The starting design is a 67-residue minibinder that lies against a bacterial ASCH domain-containing protein, making most of its contacts through the end of its helix and its C-terminal tail. Nothing here is measured: the complexes are predicted, and each effect on binding is computed from the modelled interface.

Target: MWNEFTGIFPEFKDKKFTSWYFCNTQDCANKLAELVLKKIKRGTTSLHYWYEKDREEIPREGEFSVITDWDGIAKCIIRNKKITLLPFRELSEELAYIEGEGDRSLEYWREVHLKYFSEELLKINLEFNEDMEIVFEEFETVFPN

Starting design: QIMLRFRRVNAGDDYATFQFREVDDPDRLYEAEYYWDGEDWEVEFDDAPAELQAEARKQIRSFFRRV

The predicted pose of the binder on its target:
């Protein structure tokens, strides 16, 4: 996929990318990848805690990612447009709509992400609270066109 | 930066097995096991150079972050 993309757009041939899938289940990973391919999902949310714990820089504007399904098969390529760091409690209806999951409402976004972040932190004996920072990546699907 | 490609080859509730390779060396496959050890998520490798292990550990540990 990357070689096909940079064959059409040779200005990106020397750019770097990472390859990854969404969520922690097959069903969720595959469904969210389809939403990105259809250009319905245009953002993703992560806990900032994981970048701090692993001493990693947060994602940056202009970075490319190859979105895969659960098995690692490439589905599409995205490019980050805007990175926003904010408390979970402060996520807006606008950003929930941009993320593009379920009915695209803030209520749906809050329900899904509260459950997901609470369950992941509980695995390491930590409690989620809504004052914890999130990293919101707004992106565009750049391949296939 | 080392660019890697990953493929899931097995998984359960508390583990996953990945095959991975360098983008520039597609014919050389390595394996990693990602599992819960009771305290943290760990990554173990069968036979890969140390620099590939470091990069693959970083990427595998990050896969759950994005929703």
């Amino acid at each position: 996929m990357w070689n096909e993309f940079t064959g059409i757009f040779p200005e990106f041939k020397d750019k770097k990318f990472t390859s990854w899938y969404f969520c922690n289940t097959q069903d969720c990973a595959n469904k969210l990848a389809e939403l990105v391919l259809k250009k319905i999902k245009r953002g993703t949310t992560s806990l900032h805690y994981w970048y701090e714990k692993d001493r990693e820089e947060i994602p940056r504007e202009g970075e490319f990612s190859v979105i895969t399904d659960w098995d690692g098969i490439a589905k599409c390529i995205i490019r980050n447009k805007k990175i926003t760091l904010l408390p979970f409690r402060e996520l807006s209806e606008e950003l929930a709509y941009i993320e593009g999951e379920g009915d695209r409402s803030l209520e749906y976004w809050r329900e899904v992400h509260l459950k997901y972040f609470s369950e992941e932190l509980l695995k390491i004996n930590l409690e989620f609270n809504e004052d914890m920072e999130i990293v919101f990546e707004e992106f565009e699907t750049v391949f296939p066109n | 930066q080392i660019m890697l490609r990953f493929r899931r080859v097995n998984a359960g509730d508390d583990y996953a097995t990945f095959q991975f390779r360098e983008v520039d060396d597609p014919d050389r496959l390595y394996e990693a096991e990602y599992y819960w050890d009771g305290e943290d998520w760990e990554v173990e490798f069968d036979d890969a150079p140390a620099e590939l292990q470091a990069e693959a550990r970083k990427q595998i540990r990050s896969f759950f972050r994005r929703v």

The binder's Phe63 rests on target Trp20 and Tyr21, Phe64 and Arg65 lean on target Trp50, Arg66 pairs with target Glu137, and Val67 nestles against target His113, Tyr116 and Phe117. Elsewhere, binder Arg8 reaches target Tyr21 and Trp70, while the binder's N-terminus meets target Lys16 and Phe17. This design is our initial baseline.

The first variant changes the binder by L4A and R61K, and it ranks lower. Position 4, on the first strand, only grazes target Ser19 either way. On the helix, Lys61 keeps the salt bridge to target Asp54 and no longer crowds the like charge of target Lys53, so the contacts do not explain the drop.

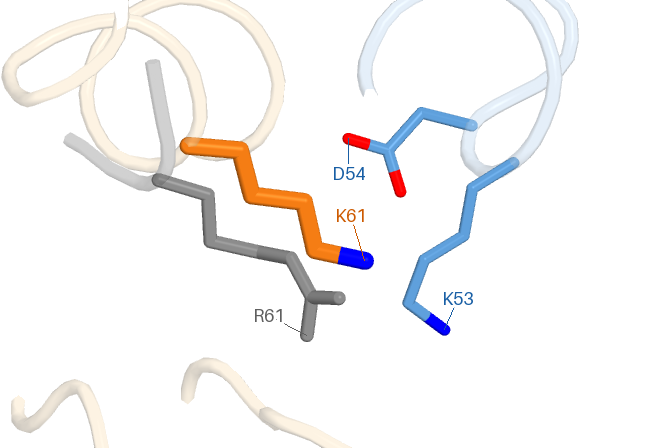
R61K beside target Lys53 and Asp54, with the old side chain gray, the new one orange and target residues blue. Dashes in these pictures mark polar contacts in a single prediction; some don't hold up in repeat predictions, and the text doesn't count them.

With R7E and V67E, predicted affinity is far lower. Position 7 stays at the fringe, near target Asp71. Glu67 keeps valine's backbone hydrogen bonds and adds a bond to target His113, but brings negative charge close to target Glu99 and Glu101. Repulsion is the likely cost, and binder Phe64 and Arg65 lose contacts too.

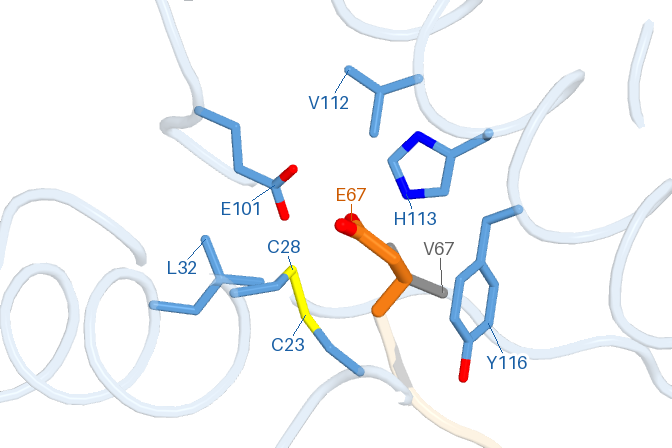
V67E among target Cys23, Glu101, Val112, His113 and Tyr116.

M3N with R65Y increases predicted affinity. Asn3 lies against target Phe17 as methionine did, and now hydrogen-bonds to its backbone. Tyr65 stays on target Trp50 and Tyr51, trading salt bridges with target Asp54 and Glu56 for a hydrogen bond to Asp54; a ring plausibly suits those aromatic neighbors. Binder Ile2 and Glu55 also engage target Lys16. Either change could be responsible, and both enter the baseline.

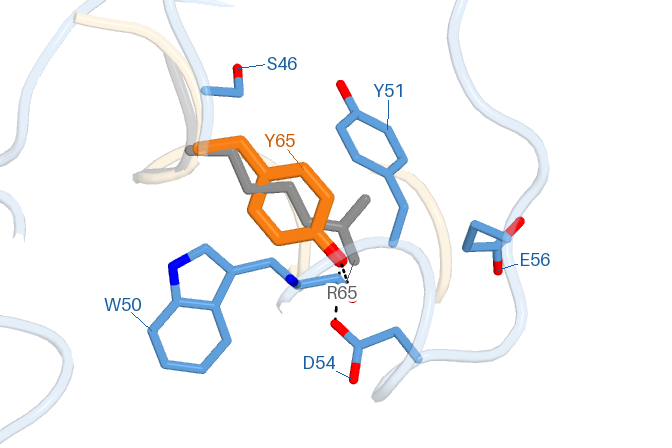
R65Y with target Ser46, Trp50, Tyr51, Asp54 and Glu56.

Pairing N3V with R8F is computed to be strongly unfavorable, and the binder can no longer be placed reliably. Valine cannot make asparagine's hydrogen bond to target Phe17, nor phenylalanine arginine's bonds to target Tyr21 and the Trp70 backbone, so either loss may matter.

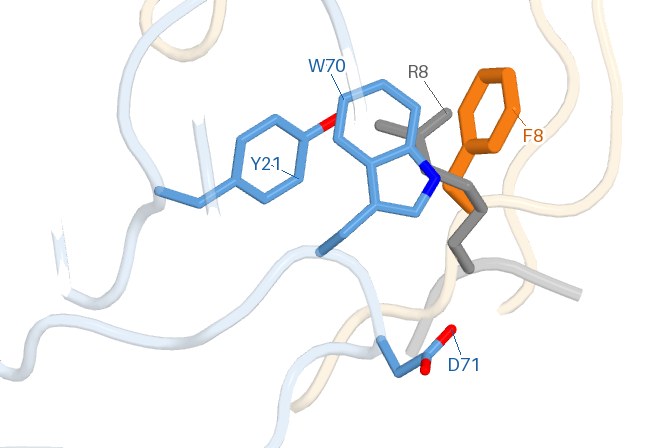
R8F near target Tyr21, Trp70 and Asp71.

Under Q1R and R66Q, the modelled interaction gets much weaker, with no trustworthy pose. Gln1 lay against target Lys16, where arginine might be repelled. Arg66 lay along target Trp20 and Thr44 and paired with Glu137, a surface that glutamine may be too small to cover.

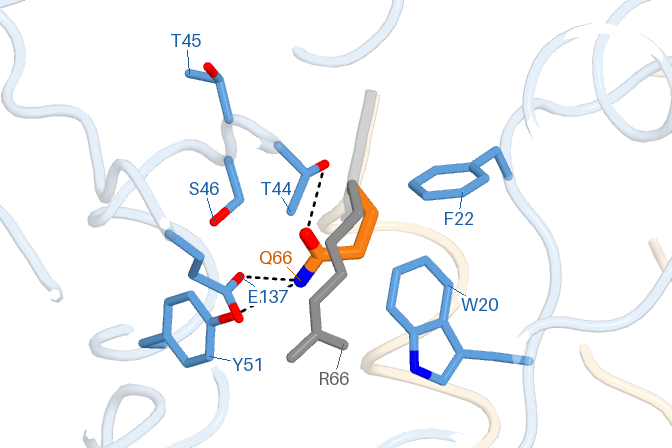
R66Q with target Trp20, Thr44 and Glu137.

The variant carrying F18K and F63S ranks far lower, and its placement is uncertain. Phe18, on the second strand, only brushed target Tyr21, whereas Phe63 sat against both that ring and target Trp20. Losing this hydrophobic contact to a small polar serine seems the likelier cause.

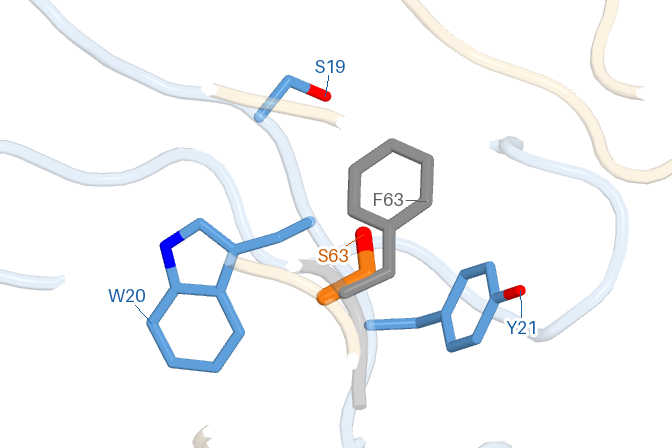
F63S beside target Ser19, Trp20 and Tyr21.

N3E and E55H together decrease predicted affinity sharply. Glu3 still touches target Phe17 but, lacking asparagine's amide donor, no longer bonds to its backbone. His55, on the helix, gives up the salt bridge to target Lys16, and binder Ile2 loses its hydrogen bond to that lysine, suggesting that this polar network matters.

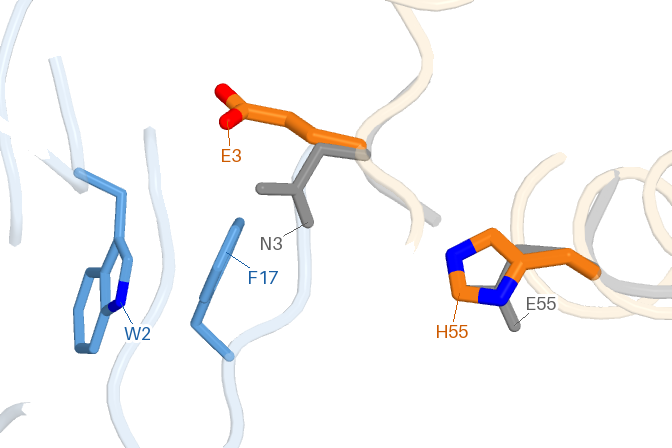
N3E and E55H with target Trp2 and Phe17, the old binder laid onto the new pose.

For R61V plus F63E, predicted affinity is much lower, and no dependable pose emerges. Valine cannot replace the salt bridge from Arg61 to target Asp54, and glutamate would put a charge where Phe63 met target Trp20 and Tyr21. Both could contribute.

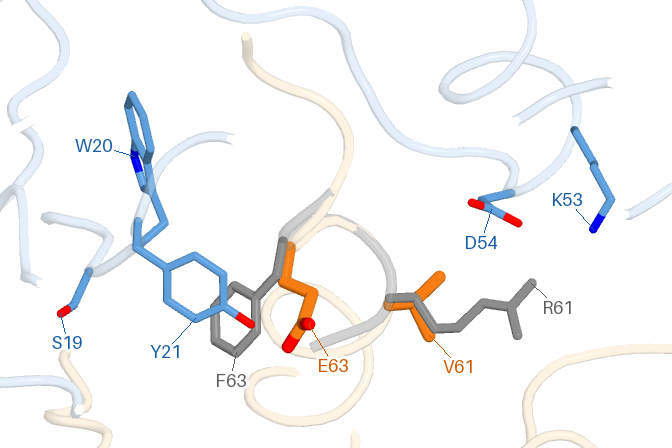
F63E and R61V with target Trp20, Tyr21, Lys53 and Asp54.

Combining R7L with E55W makes the modelled interaction much weaker. In the baseline, Arg7 lies over target Gly72 and Ile73 and hydrogen-bonds to the glycine's backbone; leucine merely skims target Asp71. Trp55 finds no lasting partner in place of target Lys16. Both hydrophobic replacements appear to surrender polar contacts for little return.

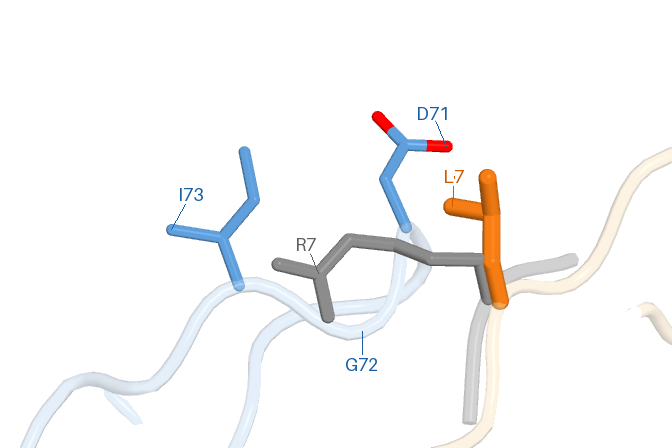
R7L beside target Asp71, Gly72 and Ile73.

R8L with R66H ranks far lower, leaving the binding mode unresolved. Leucine cannot supply the side-chain hydrogen bonds from Arg8 to target Tyr21 and Trp70, and a mostly neutral histidine is unlikely to form a salt bridge with target Glu137. Their effects cannot be separated here.

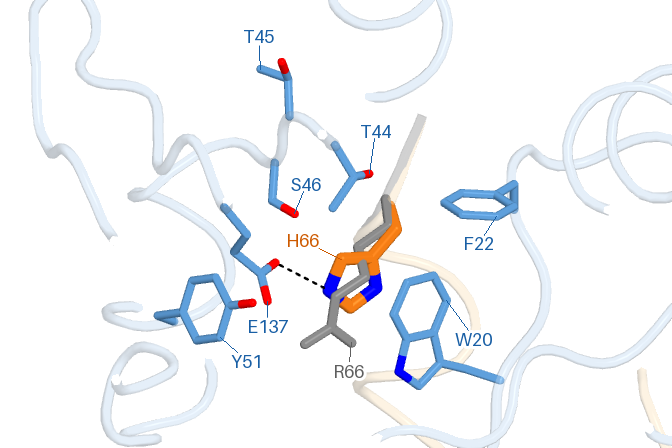
R66H with target Trp20, Phe22, Thr44 and Glu137.

The changes F63I and R66N are computed to be highly unfavorable, with no credible pose to inspect. Both original side chains touch target Trp20, so a branched isoleucine and a short asparagine may together leave that ring poorly covered.

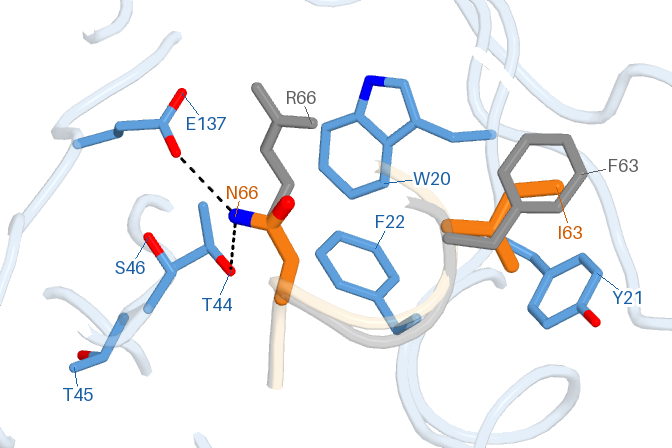
R66N and F63I around target Trp20, Tyr21, Thr44 and Glu137.

When F63D accompanies F64W, predicted affinity decreases steeply and the docking becomes uncertain. Aspartate is probably a poor partner for target Trp20 and Tyr21. Phe64 lay against target Trp50 and Glu120, and this pair cannot tell us whether a larger ring fits there.

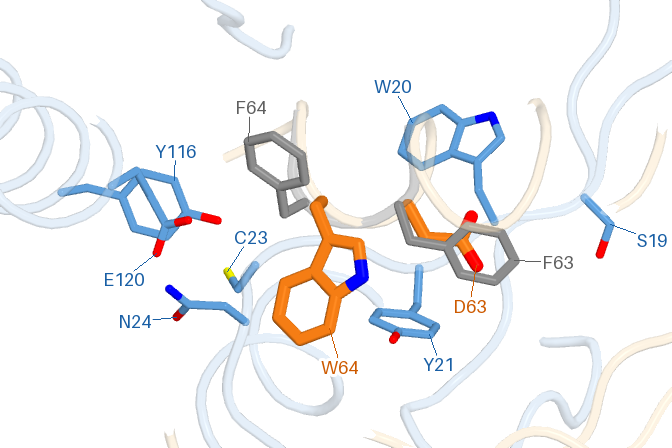
F64W and F63D with target Trp20, Tyr21, Tyr116 and Glu120.

F63M with R66W leaves predicted affinity about the same. Met63 keeps phenylalanine's contacts with target Trp20 and Tyr21. Trp66 stays on target Trp20 and Thr44, adds target Phe22, and replaces the salt bridge with hydrogen bonds to target Glu137 and Tyr51. Apparently neither a ring at 63 nor a charge at 66 is essential, though these changes are not carried forward.

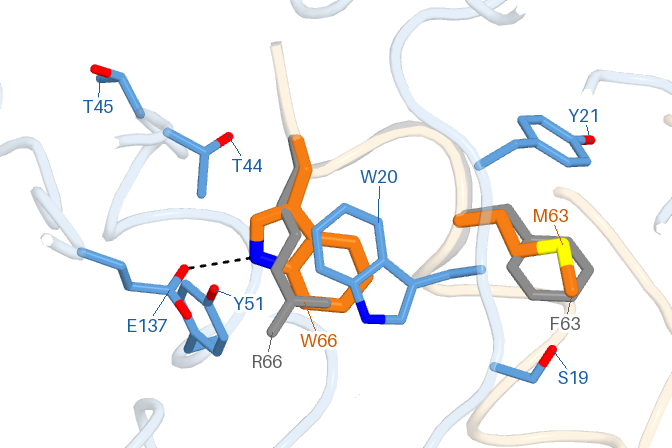
R66W and F63M with target Trp20, Tyr21, Tyr51 and Glu137.

With W36E and Q59L, the design ranks much lower and has no well-defined pose. Trp36, on the third strand, made only glancing contact with target Lys123, while Gln59, on the helix, rested on target Thr18. Such modest contacts do not account for so large a fall.

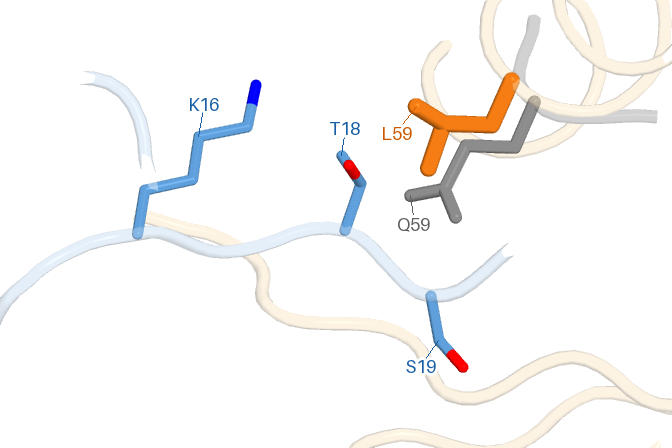
Q59L near target Lys16, Thr18 and Ser19.

Introducing Q1Y and E39D makes the modelled interaction stronger. Where glutamine simply leaned on target Lys16, Tyr1 extends along target Asp14, Lys15 and Lys16 and hydrogen-bonds to the backbones of the first two. Binder position 39, in a loop, has no persistent target contact before or after. Tyrosine is thus the likelier contributor, though untested alone, and both changes join the baseline.

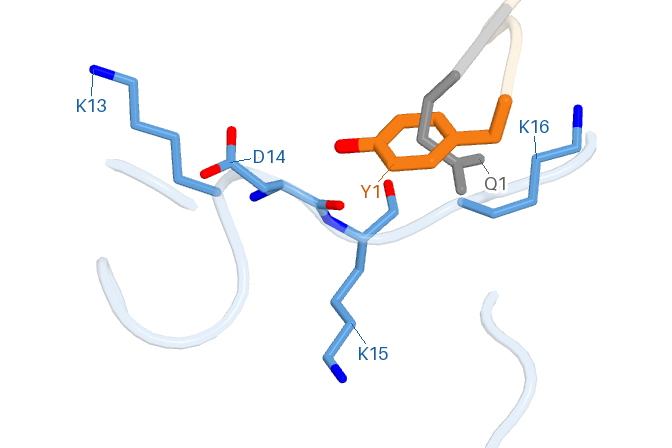
Q1Y alongside target Lys13, Asp14, Lys15 and Lys16.

N10D plus Q59N gives far lower predicted affinity. Position 10 stays off the interface, while Asn59 exchanges contact with target Thr18 for a hydrogen bond to the backbone of target Ser19. Binder Arg61 also loses its salt bridge to target Asp54, which may reflect a shifted helix, but the size of the drop is hard to explain.

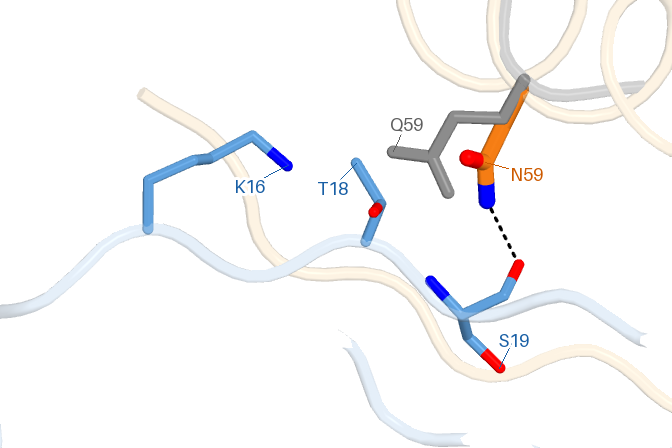
Q59N near target Lys16, Thr18 and Ser19.

A variant with F63H and R66H is computed to be very unfavorable. His63 keeps target Tyr21 but loses Trp20. His66 retains target Trp20 and Thr44, with a hydrogen bond to Glu137 in place of the salt bridge. Since the tolerated Trp66 behaved similarly, suspicion falls more on position 63, although binder Arg8 also loses its bond to target Trp70.

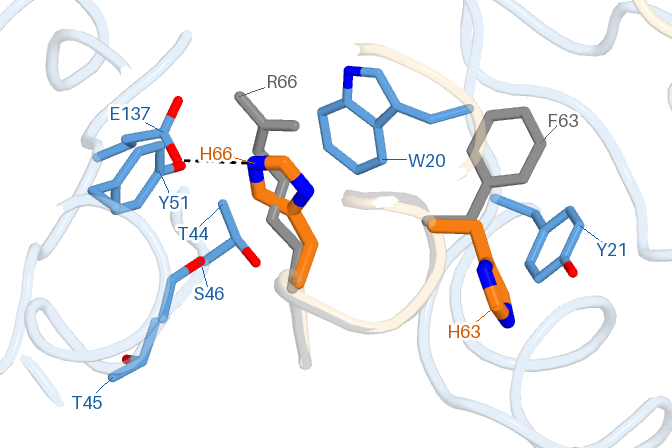
R66H and F63H with target Trp20, Tyr21, Thr44 and Glu137.

After R8L and F63H, the modelled interaction gets far weaker. Leu8 touches target Tyr21 and Trp70 without arginine's hydrogen bonds, and the backbone pairing with target Asp71 disappears. His63 hardly reaches target Tyr21 and leaves Trp20, so this aromatic patch seems to be loosened from both sides.

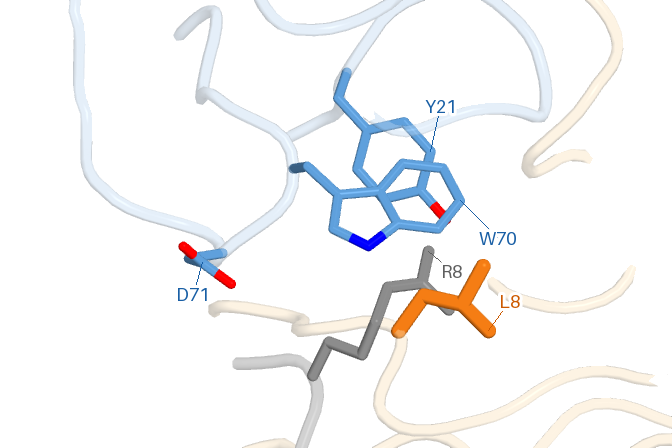
R8L beside target Tyr21, Trp70 and Asp71.

R8L and R66H, now made on the baseline containing Tyr1, again rank far lower, without a reliable pose. The added N-terminal contacts apparently cannot make up for what the two arginines provide around target Tyr21, Trp70 and Glu137.

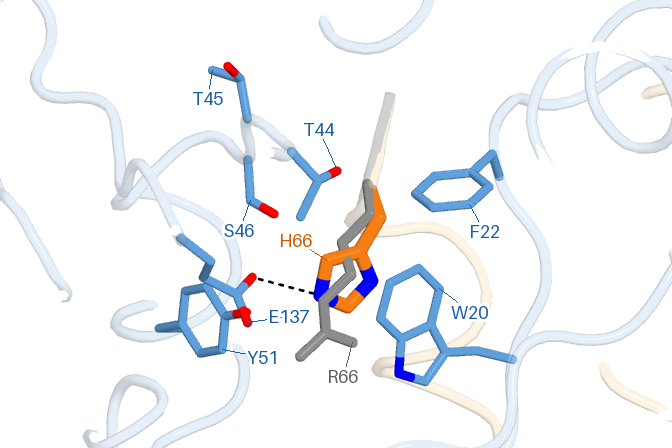
R66H among target Trp20, Thr44, Tyr51 and Glu137.

The best design overall carries Q1Y, M3N, E39D and R65Y. Its predicted affinity is far higher than that of the start, and its interface is modelled with confidence.

Final design: YINLRFRRVNAGDDYATFQFREVDDPDRLYEAEYYWDGDDWEVEFDDAPAELQAEARKQIRSFFYRV

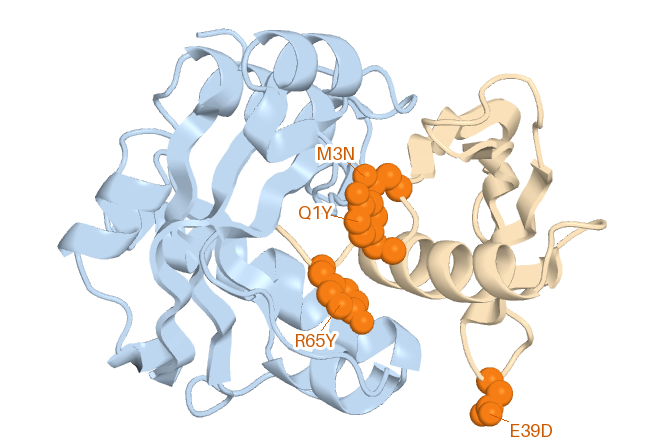
The whole final complex, with the target pale blue, the binder pale orange and side chains that differ from the start as orange spheres.

For this target, the predictions favor an interface built on binder positions 63 to 67, with the caveat that every change was tested in a pair. Position 63 wants a hydrophobe that covers target Trp20 and Tyr21, such as phenylalanine or perhaps methionine. Aromatic rings at 64 and 65 suit target Trp50. Position 66 wants a large hydrogen-bond donor, arginine or perhaps tryptophan, that reaches target Glu137, and valine at 67 suits the pocket by target His113 and Tyr116.

Around that core, the models favor binder Tyr1, Asn3, Arg7 and Arg8 lying along the target's loops, largely held by hydrogen bonds to backbone. They also favor keeping Gln59, along with the salt bridges from binder Glu55 to target Lys16 and from binder Arg61 to target Asp54. They argue against polar or charged residues at 63, shorter side chains at 66, an acid at 67, and hydrophobic replacements for the binder's Arg7 and Arg8.